Editing a minibinder against an anti-sigma factor antagonist

The target is an anti-sigma factor antagonist from an unclassified bacterium, and the sequence used may represent one domain of the protein.

Target sequence: MEFKLEERSQGDVVVLDVRGNLDVQSAPTLKVRLDSLVNFGHQKIVLNLSDVGFIDSTGVGSLIYAQKIINPIKGGLRIIGITPRNLNVFSVMNLTDVFSIMKTEEAAVGSFHRDDSTVH

The binder is a helical minibinder of 63 residues.

Starting sequence: VSERERERRERRVRRLFERIIELLDPILAFASSDDGTRESRRRIDELIELAEKVIKAFLEADA

Modelled complex:
């Protein structure tokens, strides 16, 4: 029952690897880490959910919180690695258009840089 | 922004977040169920619409 967050950098993008369940017990840990990243000035964050098993309503709420605090004008939140079962949770709630869900880490990181090359 | 204003804003965001969770609980319970009456489904569809509206307003608000 160990929940873990591992932080990696890809340039100015932070990739946060989430392992375990997102529920009432672990959501505060994620919230605190996201608050910290934002307070240190990080604006481009990728959440890797490939090792997340179960997401309950509190877990979904923590992802909504993440979307709120990470300013999309300056960067934003990207989600990768969500399992088909957990993606269905978002689909039931009509939340798939609220989040930027990407297929790979490369696509997520690249999405922040595609906007930066606006010449032409 | 003063520390006191920041703390009030954080409490407001937390309360709105908690309200969102209250809307999600019945939706997720229904989504796990194989059974539902037409009346149950109607109520869940109404909750989904309300939750979506509240979530979008929350994401658009200054906090």
């Amino acid at each position: 029952m160990e929940f873990k967050l591992e932080e990696r950098s890809q340039g100015d993008v932070v990739v946060l690897d989430v392992r375990g369940n997102l529920d009432v017990q672990s959501a505060p840990t994620l919230k605190v880490r996201l608050d910290s990243l934002v307070n240190f000035g990080h604006q481009k964050i990728v959440l890797n959910l490939s090792d997340v098993g179960f997401i309950d309503s509190t877990g979904v709420g923590s992802l909504i919180y993440a979307q709120k605090i990470i300013n999309p004008i300056k960067g934003g939140l990207r989600i990768i690695g969500i399992t088909p079962r957990n993606l269905n949770v978002f689909s039931v709630m009509n939340l798939t258009d609220v989040f930027s869900i990407m297929k790979t880490e490369e696509a997520a990181v690249g999405s922040f840089h595609r906007d930066d090359s606006t010449v032409h | 922004v003063s520390e006191r204003e920041r703390e009030r804003r954080e409490r407001r965001v937390r309360r709105l977040f908690e309200r969102i969770i209250e809307l999600l609980d019945p939706i997720l319970a229904f989504a796990s169920s194989d059974d539902g009456t037409r009346e149950s489904r109607r109520r869940i569809d109404e909750l989904i619409e309300l939750a979506e509206k509240v979530i979008k307003a929350f994401l658009e608000a200054d906090a």

The site is mostly helical. One stretch of the target runs from Asp56 to Lys68 and mixes polar residues with Val60, Gly61 and Ile64, while another contributes Val92, Met93, Asn94 and Val98. Both binder helices lie against this surface. All structures and outcomes here come from computed models of the complex, and none is measured. Each round edits the parent sequence, meaning the best design so far, and is compared with it.

Round 1 tests L59H. All told, this variant is predicted to bind the target much more weakly. Leu59, on the binder's second helix, rests against target Gln67, Lys68 and Val98, whereas the histidine variant cannot be placed reliably. Glutamine and lysine have hydrocarbon stems beneath their polar tips, which probably suit leucine better than a polar ring. The edit is dropped.

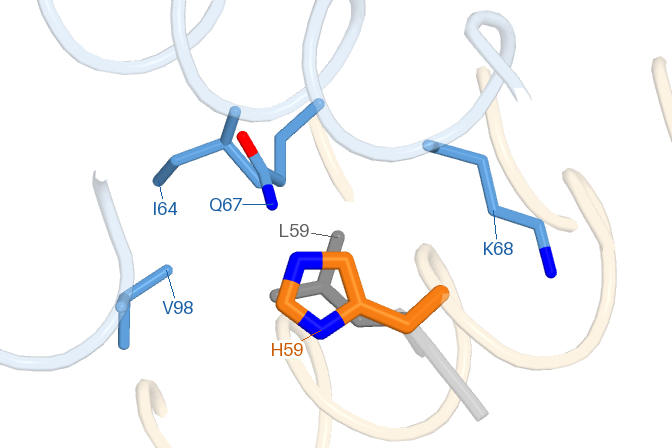
L59H overlaid on the parent pose near target Ile64, Gln67, Lys68 and Val98, with the old side chain gray, the new one orange and target residues blue. Each close-up shows one of several predicted models, with close polar atoms joined by dashes; some don't hold up in repeat predictions, and the text doesn't count them.

Round 2 evaluates K56L with F58L, which greatly hurts predicted binding. In the parent, binder Lys56 touches target Val98, and binder Phe58 lies against Ile64 and Lys68, with a backbone hydrogen bond to the latter. The variant has no dependable pose. Losing the broad aromatic face may matter, but either edit could be responsible, and neither is kept.

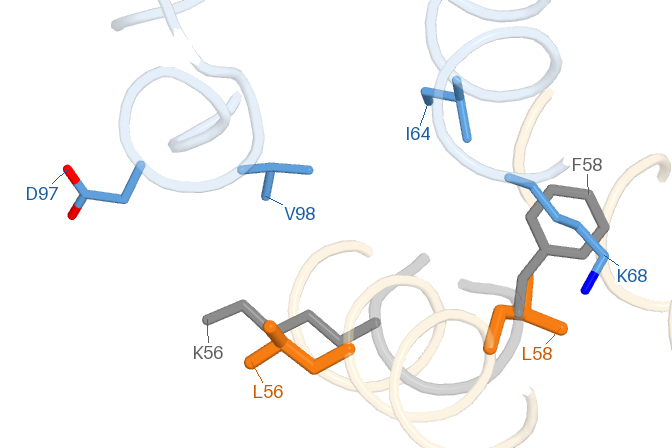
K56L and F58L beside target Ile64, Lys68, Asp97 and Val98.

In round 3, F17A and L24W make the binder worse at engaging the target in the model. On the first helix, Phe17 covers target Gly61, Ser62 and Tyr65, and Leu24 meets Ser57, Val60 and Met93. The variant's placement is uncertain. Alanine may leave a gap, or tryptophan may crowd its neighbors. The parent stands.

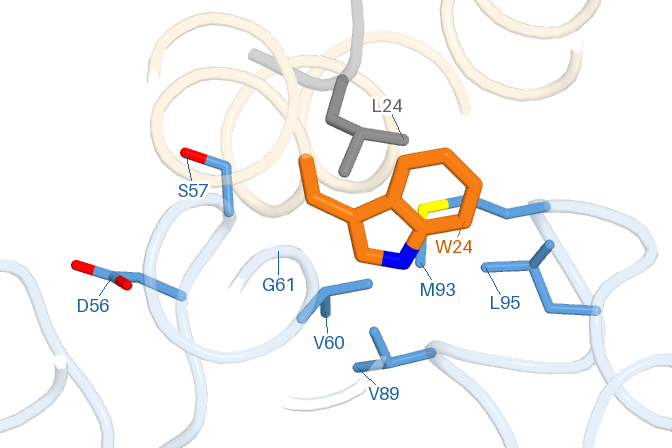
L24W overlaid on the parent pose near target Ser57, Val60, Gly61 and Met93.

Round 4 brings L28M, which would seem to leave predicted affinity much higher. Leu28, on the binder's first helix, touches target Asp56, Ser57 and Met93, and methionine keeps these while reaching Val60. Its longer, unbranched chain plausibly follows the nonpolar surface more closely. Elsewhere, binder Ile20 gains target Ile64 and binder Phe58 gains Tyr65, while binder Ile55 loses Leu95. This variant becomes the parent sequence.

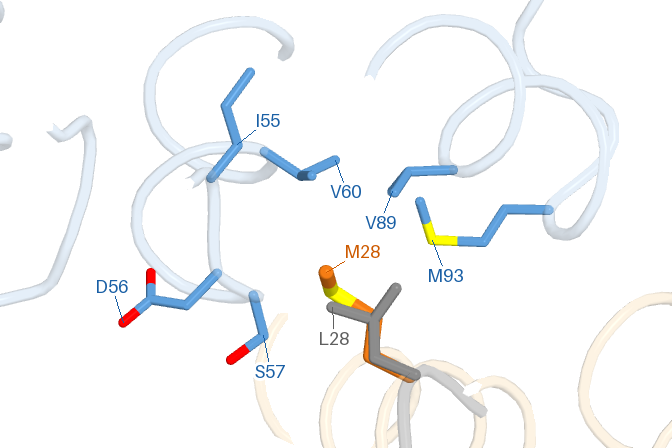
L28M among target Asp56, Ser57, Val60, Val89 and Met93.

Given L59E in round 5, computed binding drops sharply. Binder Leu59 lies along target Gln67 and Lys68, and with glutamate no credible complex emerges. A negative charge beside lysine can look attractive, but an exposed salt bridge may not repay the loss of nonpolar packing. Leucine stays.

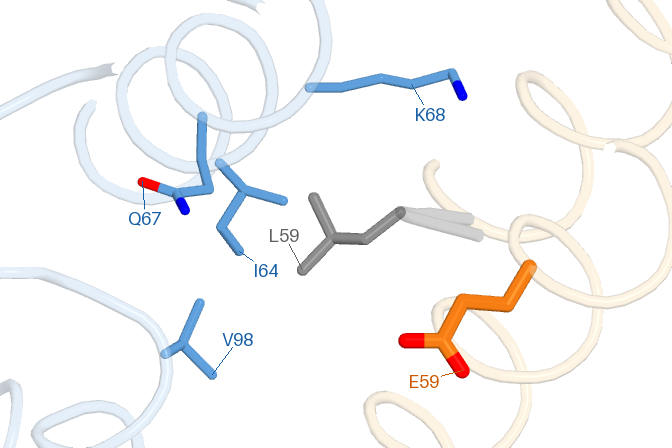
L59E overlaid on the parent pose near target Gln67, Lys68 and Val98.

Round 6 combines M28L with L59Y and is predicted to be far worse than the parent sequence. The edits undo the methionine that reaches target Val60 and put a large ring where leucine meets Gln67 and Lys68. No reliable pose results. The reversal has an expected cost from round 4, so tyrosine's own share is unknown. Both edits are discarded.

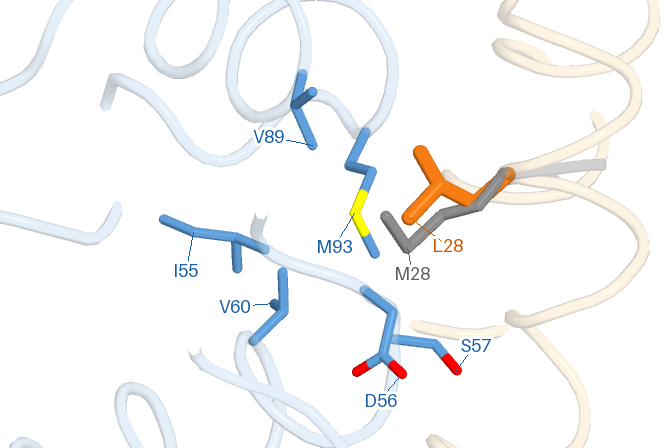
M28L among target Asp56, Ser57, Val60 and Met93.

Round 7 tests A51L, and the variant is predicted to bind more strongly. Ala51, on the binder's second helix, has no consistent contact with the target, and leucine only grazes Met93. So light a touch hardly explains the gain, although the larger side chain might also firm up packing between the binder's helices. A51L joins the parent sequence.

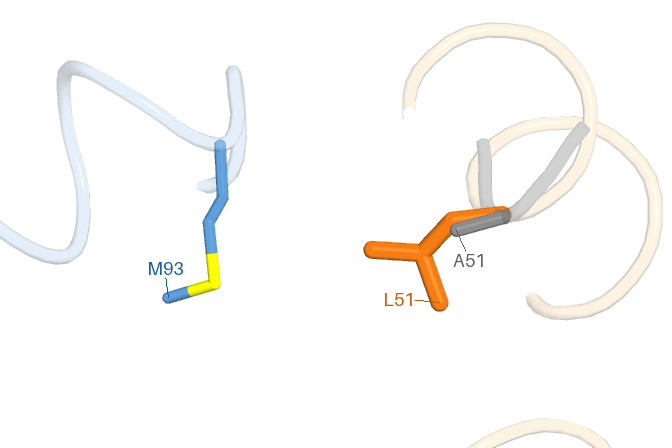
A51L beside target Met93.

Round 8 evaluates V13I with M28Q, which badly hurts modelled binding. Binder position 13 touches target Lys68 as either valine or isoleucine. Gln28 still meets Asp56, Ser57 and Met93 and forms hydrogen bonds to the target backbone at Ile55 and Ser57, but it loses Val60. New hydrogen bonds need not be a net gain, because an amide gives up water to make them. That makes M28Q the likelier cause, though it is not tested alone. Neither edit is kept.

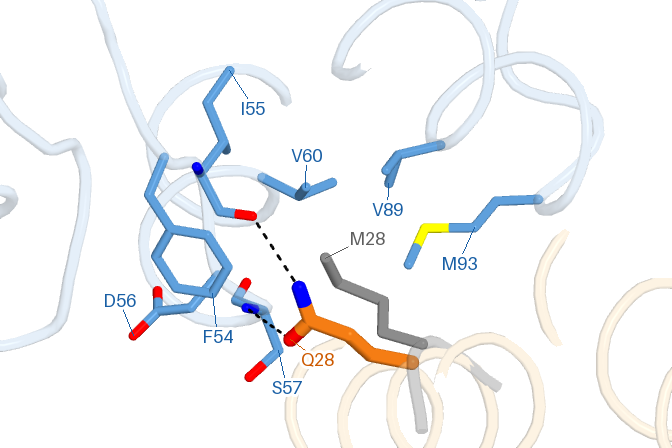
M28Q among target Ile55, Asp56, Ser57, Val60 and Met93.

In round 9, I48V leaves the binder's expected grip about the same. Both side chains, on the second helix, rest against target Met93 and Asn94, suggesting that isoleucine's extra carbon adds little here. The parent keeps Ile48.

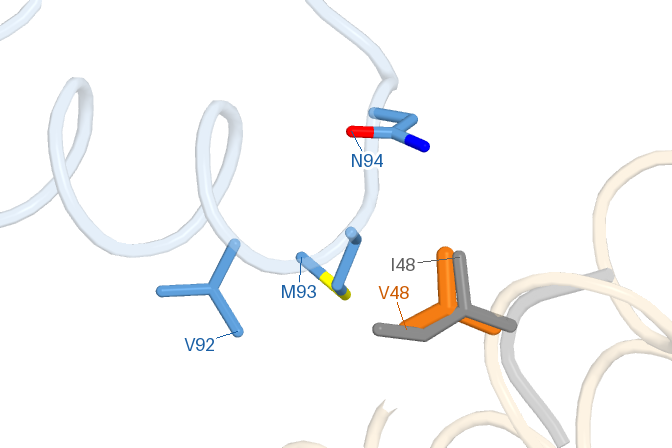
I48V beside target Val92, Met93 and Asn94.

Round 10 pairs L51I with L59P, which appears to leave predicted affinity far lower. Binder Leu51 brushes target Met93 and Leu59 meets Gln67 and Lys68, but the variant has no trustworthy pose. Proline lacks the backbone amide hydrogen that a helix uses, making it the natural suspect, though isoleucine may contribute. The pair is dropped.

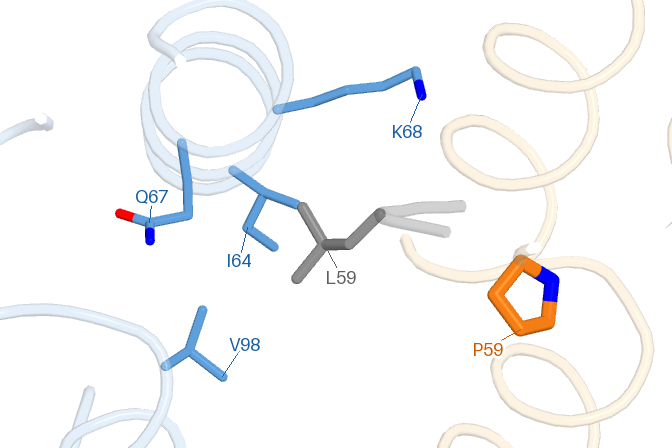
L59P overlaid on the parent pose near target Gln67, Lys68 and Val98.

With F17S in round 11, predicted binding falls steeply. Binder Phe17 covers target Gly61 and Tyr65, and the serine variant cannot be positioned with confidence. Glycine has no side chain, so it leaves a flat patch of helix that a ring can cover and serine probably cannot. The parent is unchanged.

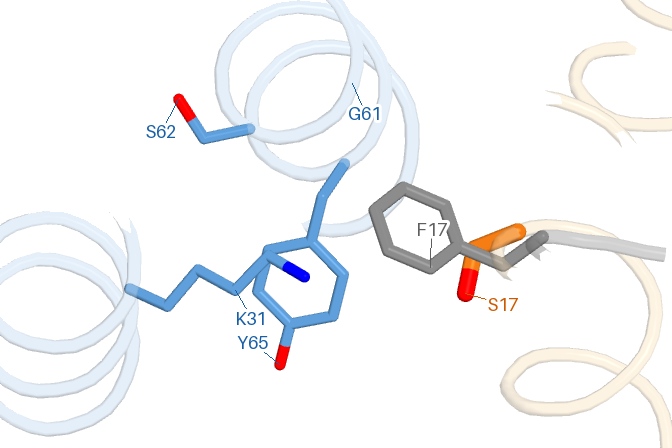
F17S near target Lys31, Gly61, Ser62 and Tyr65.

Round 12 tries F17K, which is computed to be worse than the parent sequence. Lysine gives up the ring's contacts with target Gly61 and Tyr65 and only skims Lys31, a like charge. Length alone seems a poor substitute for a flat face, and the edit is not kept.

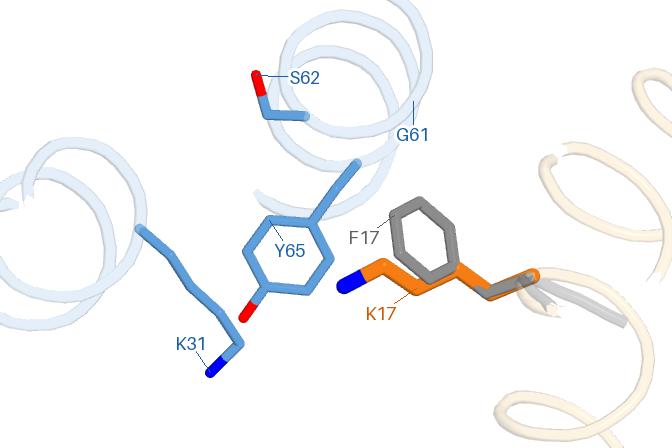
F17K near target Lys31, Gly61, Ser62 and Tyr65.

Round 13 makes I20L and I48F, and the variant is predicted to bind much more weakly. Binder Ile20 sits against target Ile64, and Ile48 against Met93 and Asn94. With both replaced, the pose is unresolved. The new residues are still nonpolar, so shape or bulk is the probable trouble, at either position or both. The isoleucines stay.

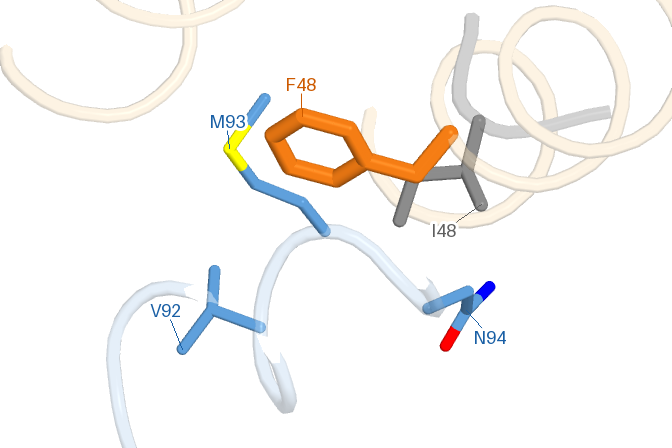
I48F beside target Val92, Met93 and Asn94.

Round 14 evaluates L59V, which greatly hurts computed binding. Where binder Leu59 lies against target Gln67 and Lys68, valine barely reaches Lys68. Being nonpolar is apparently not enough, since valine is shorter and its branching next to the backbone suits a helix less well. The edit is dropped.

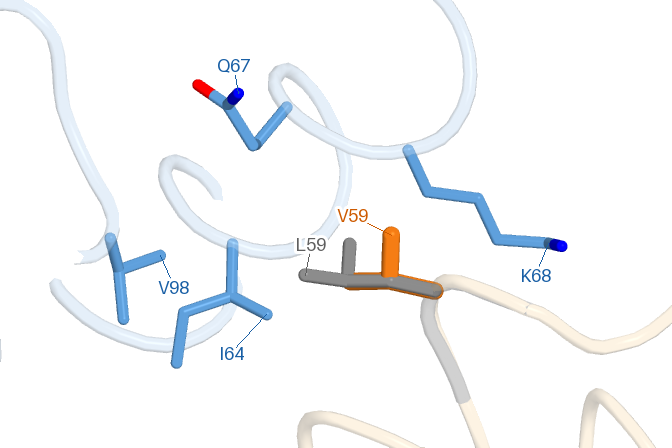
L59V near target Ile64, Gln67, Lys68 and Val98.

In round 15, A31S makes the binder much worse at holding the target in the prediction. Ala31, on the first helix, lightly touches target Val92, and the serine variant has no settled pose. A hydroxyl may be unwelcome beside valine, but that faint contact does not account for so large a loss. Alanine stays.

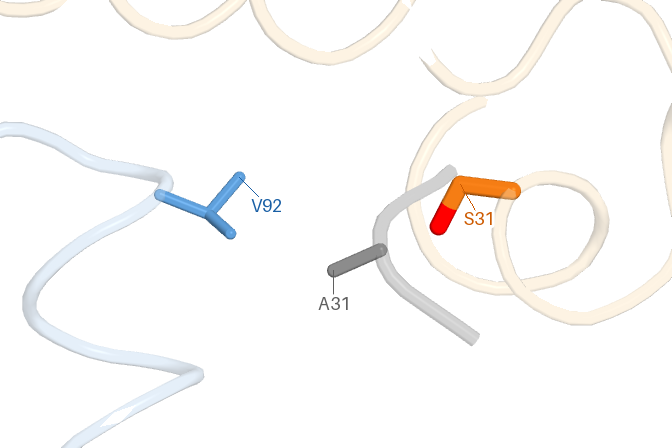
A31S overlaid on the parent pose beside target Val92.

Round 16 brings L59T, which would seem to leave modelled affinity far lower. Binder Leu59 packs along target Gln67 and Lys68, while threonine yields no convincing complex. It shares valine's short, branched shape and adds polarity, so it probably falls short for similar reasons. The parent stands.

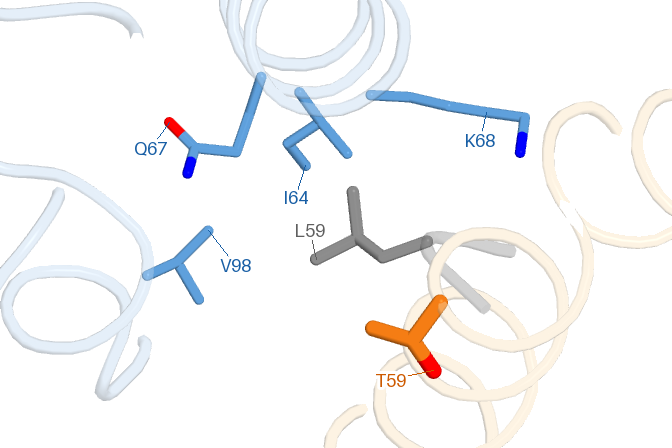
L59T overlaid on the parent pose near target Gln67, Lys68 and Val98.

Given F17Y and L24A in round 17, predicted binding rises. Binder Tyr17 keeps a ring over target Gly61 and trades Tyr65 for Lys31. Ala24 retains Ser57 but gives up Val60 and Met93. Meanwhile binder Ile21 gains Ser57 and Thr58, and Leu51 settles against Met93 as Ile48 leaves it. The smaller residue may let the helices reseat, or tyrosine may suit its polar neighbor, but the effects cannot be separated. Both edits enter the parent sequence.

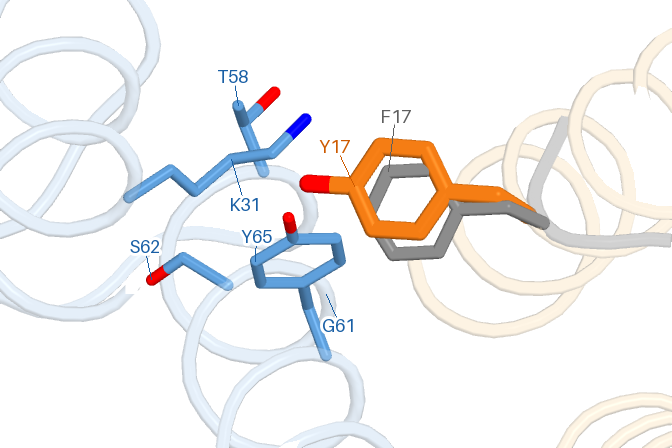
F17Y near target Lys31, Thr58, Gly61 and Tyr65.

Round 18 tests A24V, which is computed to be roughly equivalent to the parent sequence. Valine keeps target Ser57 and adds Val60 and Met93, but binder Met28 loses Val60. The neighboring side chains seem to share the same surface, so one's gain may offset the other's loss. Ala24 stays.

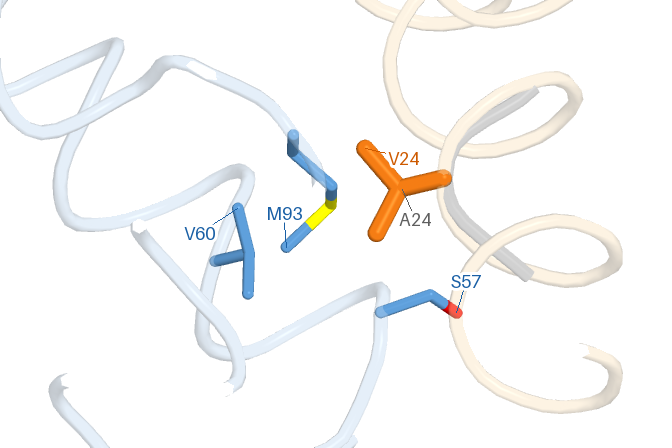
A24V beside target Ser57, Val60 and Met93.

The best design overall is the round 17 variant, carrying F17Y, L24A, L28M and A51L. Its modelled interface is confident, and it is predicted to bind far better than the starting design.

Final sequence: VSERERERRERRVRRLYERIIELADPIMAFASSDDGTRESRRRIDELIELLEKVIKAFLEADA

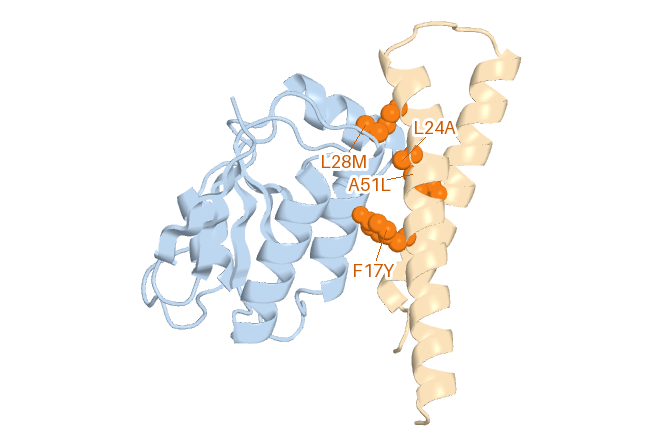
The whole final complex, with the target pale blue, the binder pale orange and side chains that differ from the start as orange spheres.

For this target, the predictions favor well-fitted, largely nonpolar packing from both binder helices. On the first, they favor methionine at 28, reaching target Val60, Val89 and Met93, and an aromatic ring at 17 over Gly61, where serine and lysine fare worse. Alongside Tyr17, position 24 accepts alanine or valine. Position 31 prefers alanine to serine beside Val92, and binder Ile20 and Ile21 add packing against Ile64, Ser57 and Thr58.

On the second helix, the predictions favor leucine at 59 along target Gln67 and Lys68, leucine over alanine at 51 near Met93, and isoleucine or valine at 48. Binder Phe58 and Ile55 cover target Ile64, though neither is tested alone. The clearest things to avoid are polar, charged or shorter replacements for Leu59 and loss of the ring at 17. Glutamine at 28, tryptophan at 24, phenylalanine at 48 and proline at 59 also deserve caution, although each appears only in a paired edit.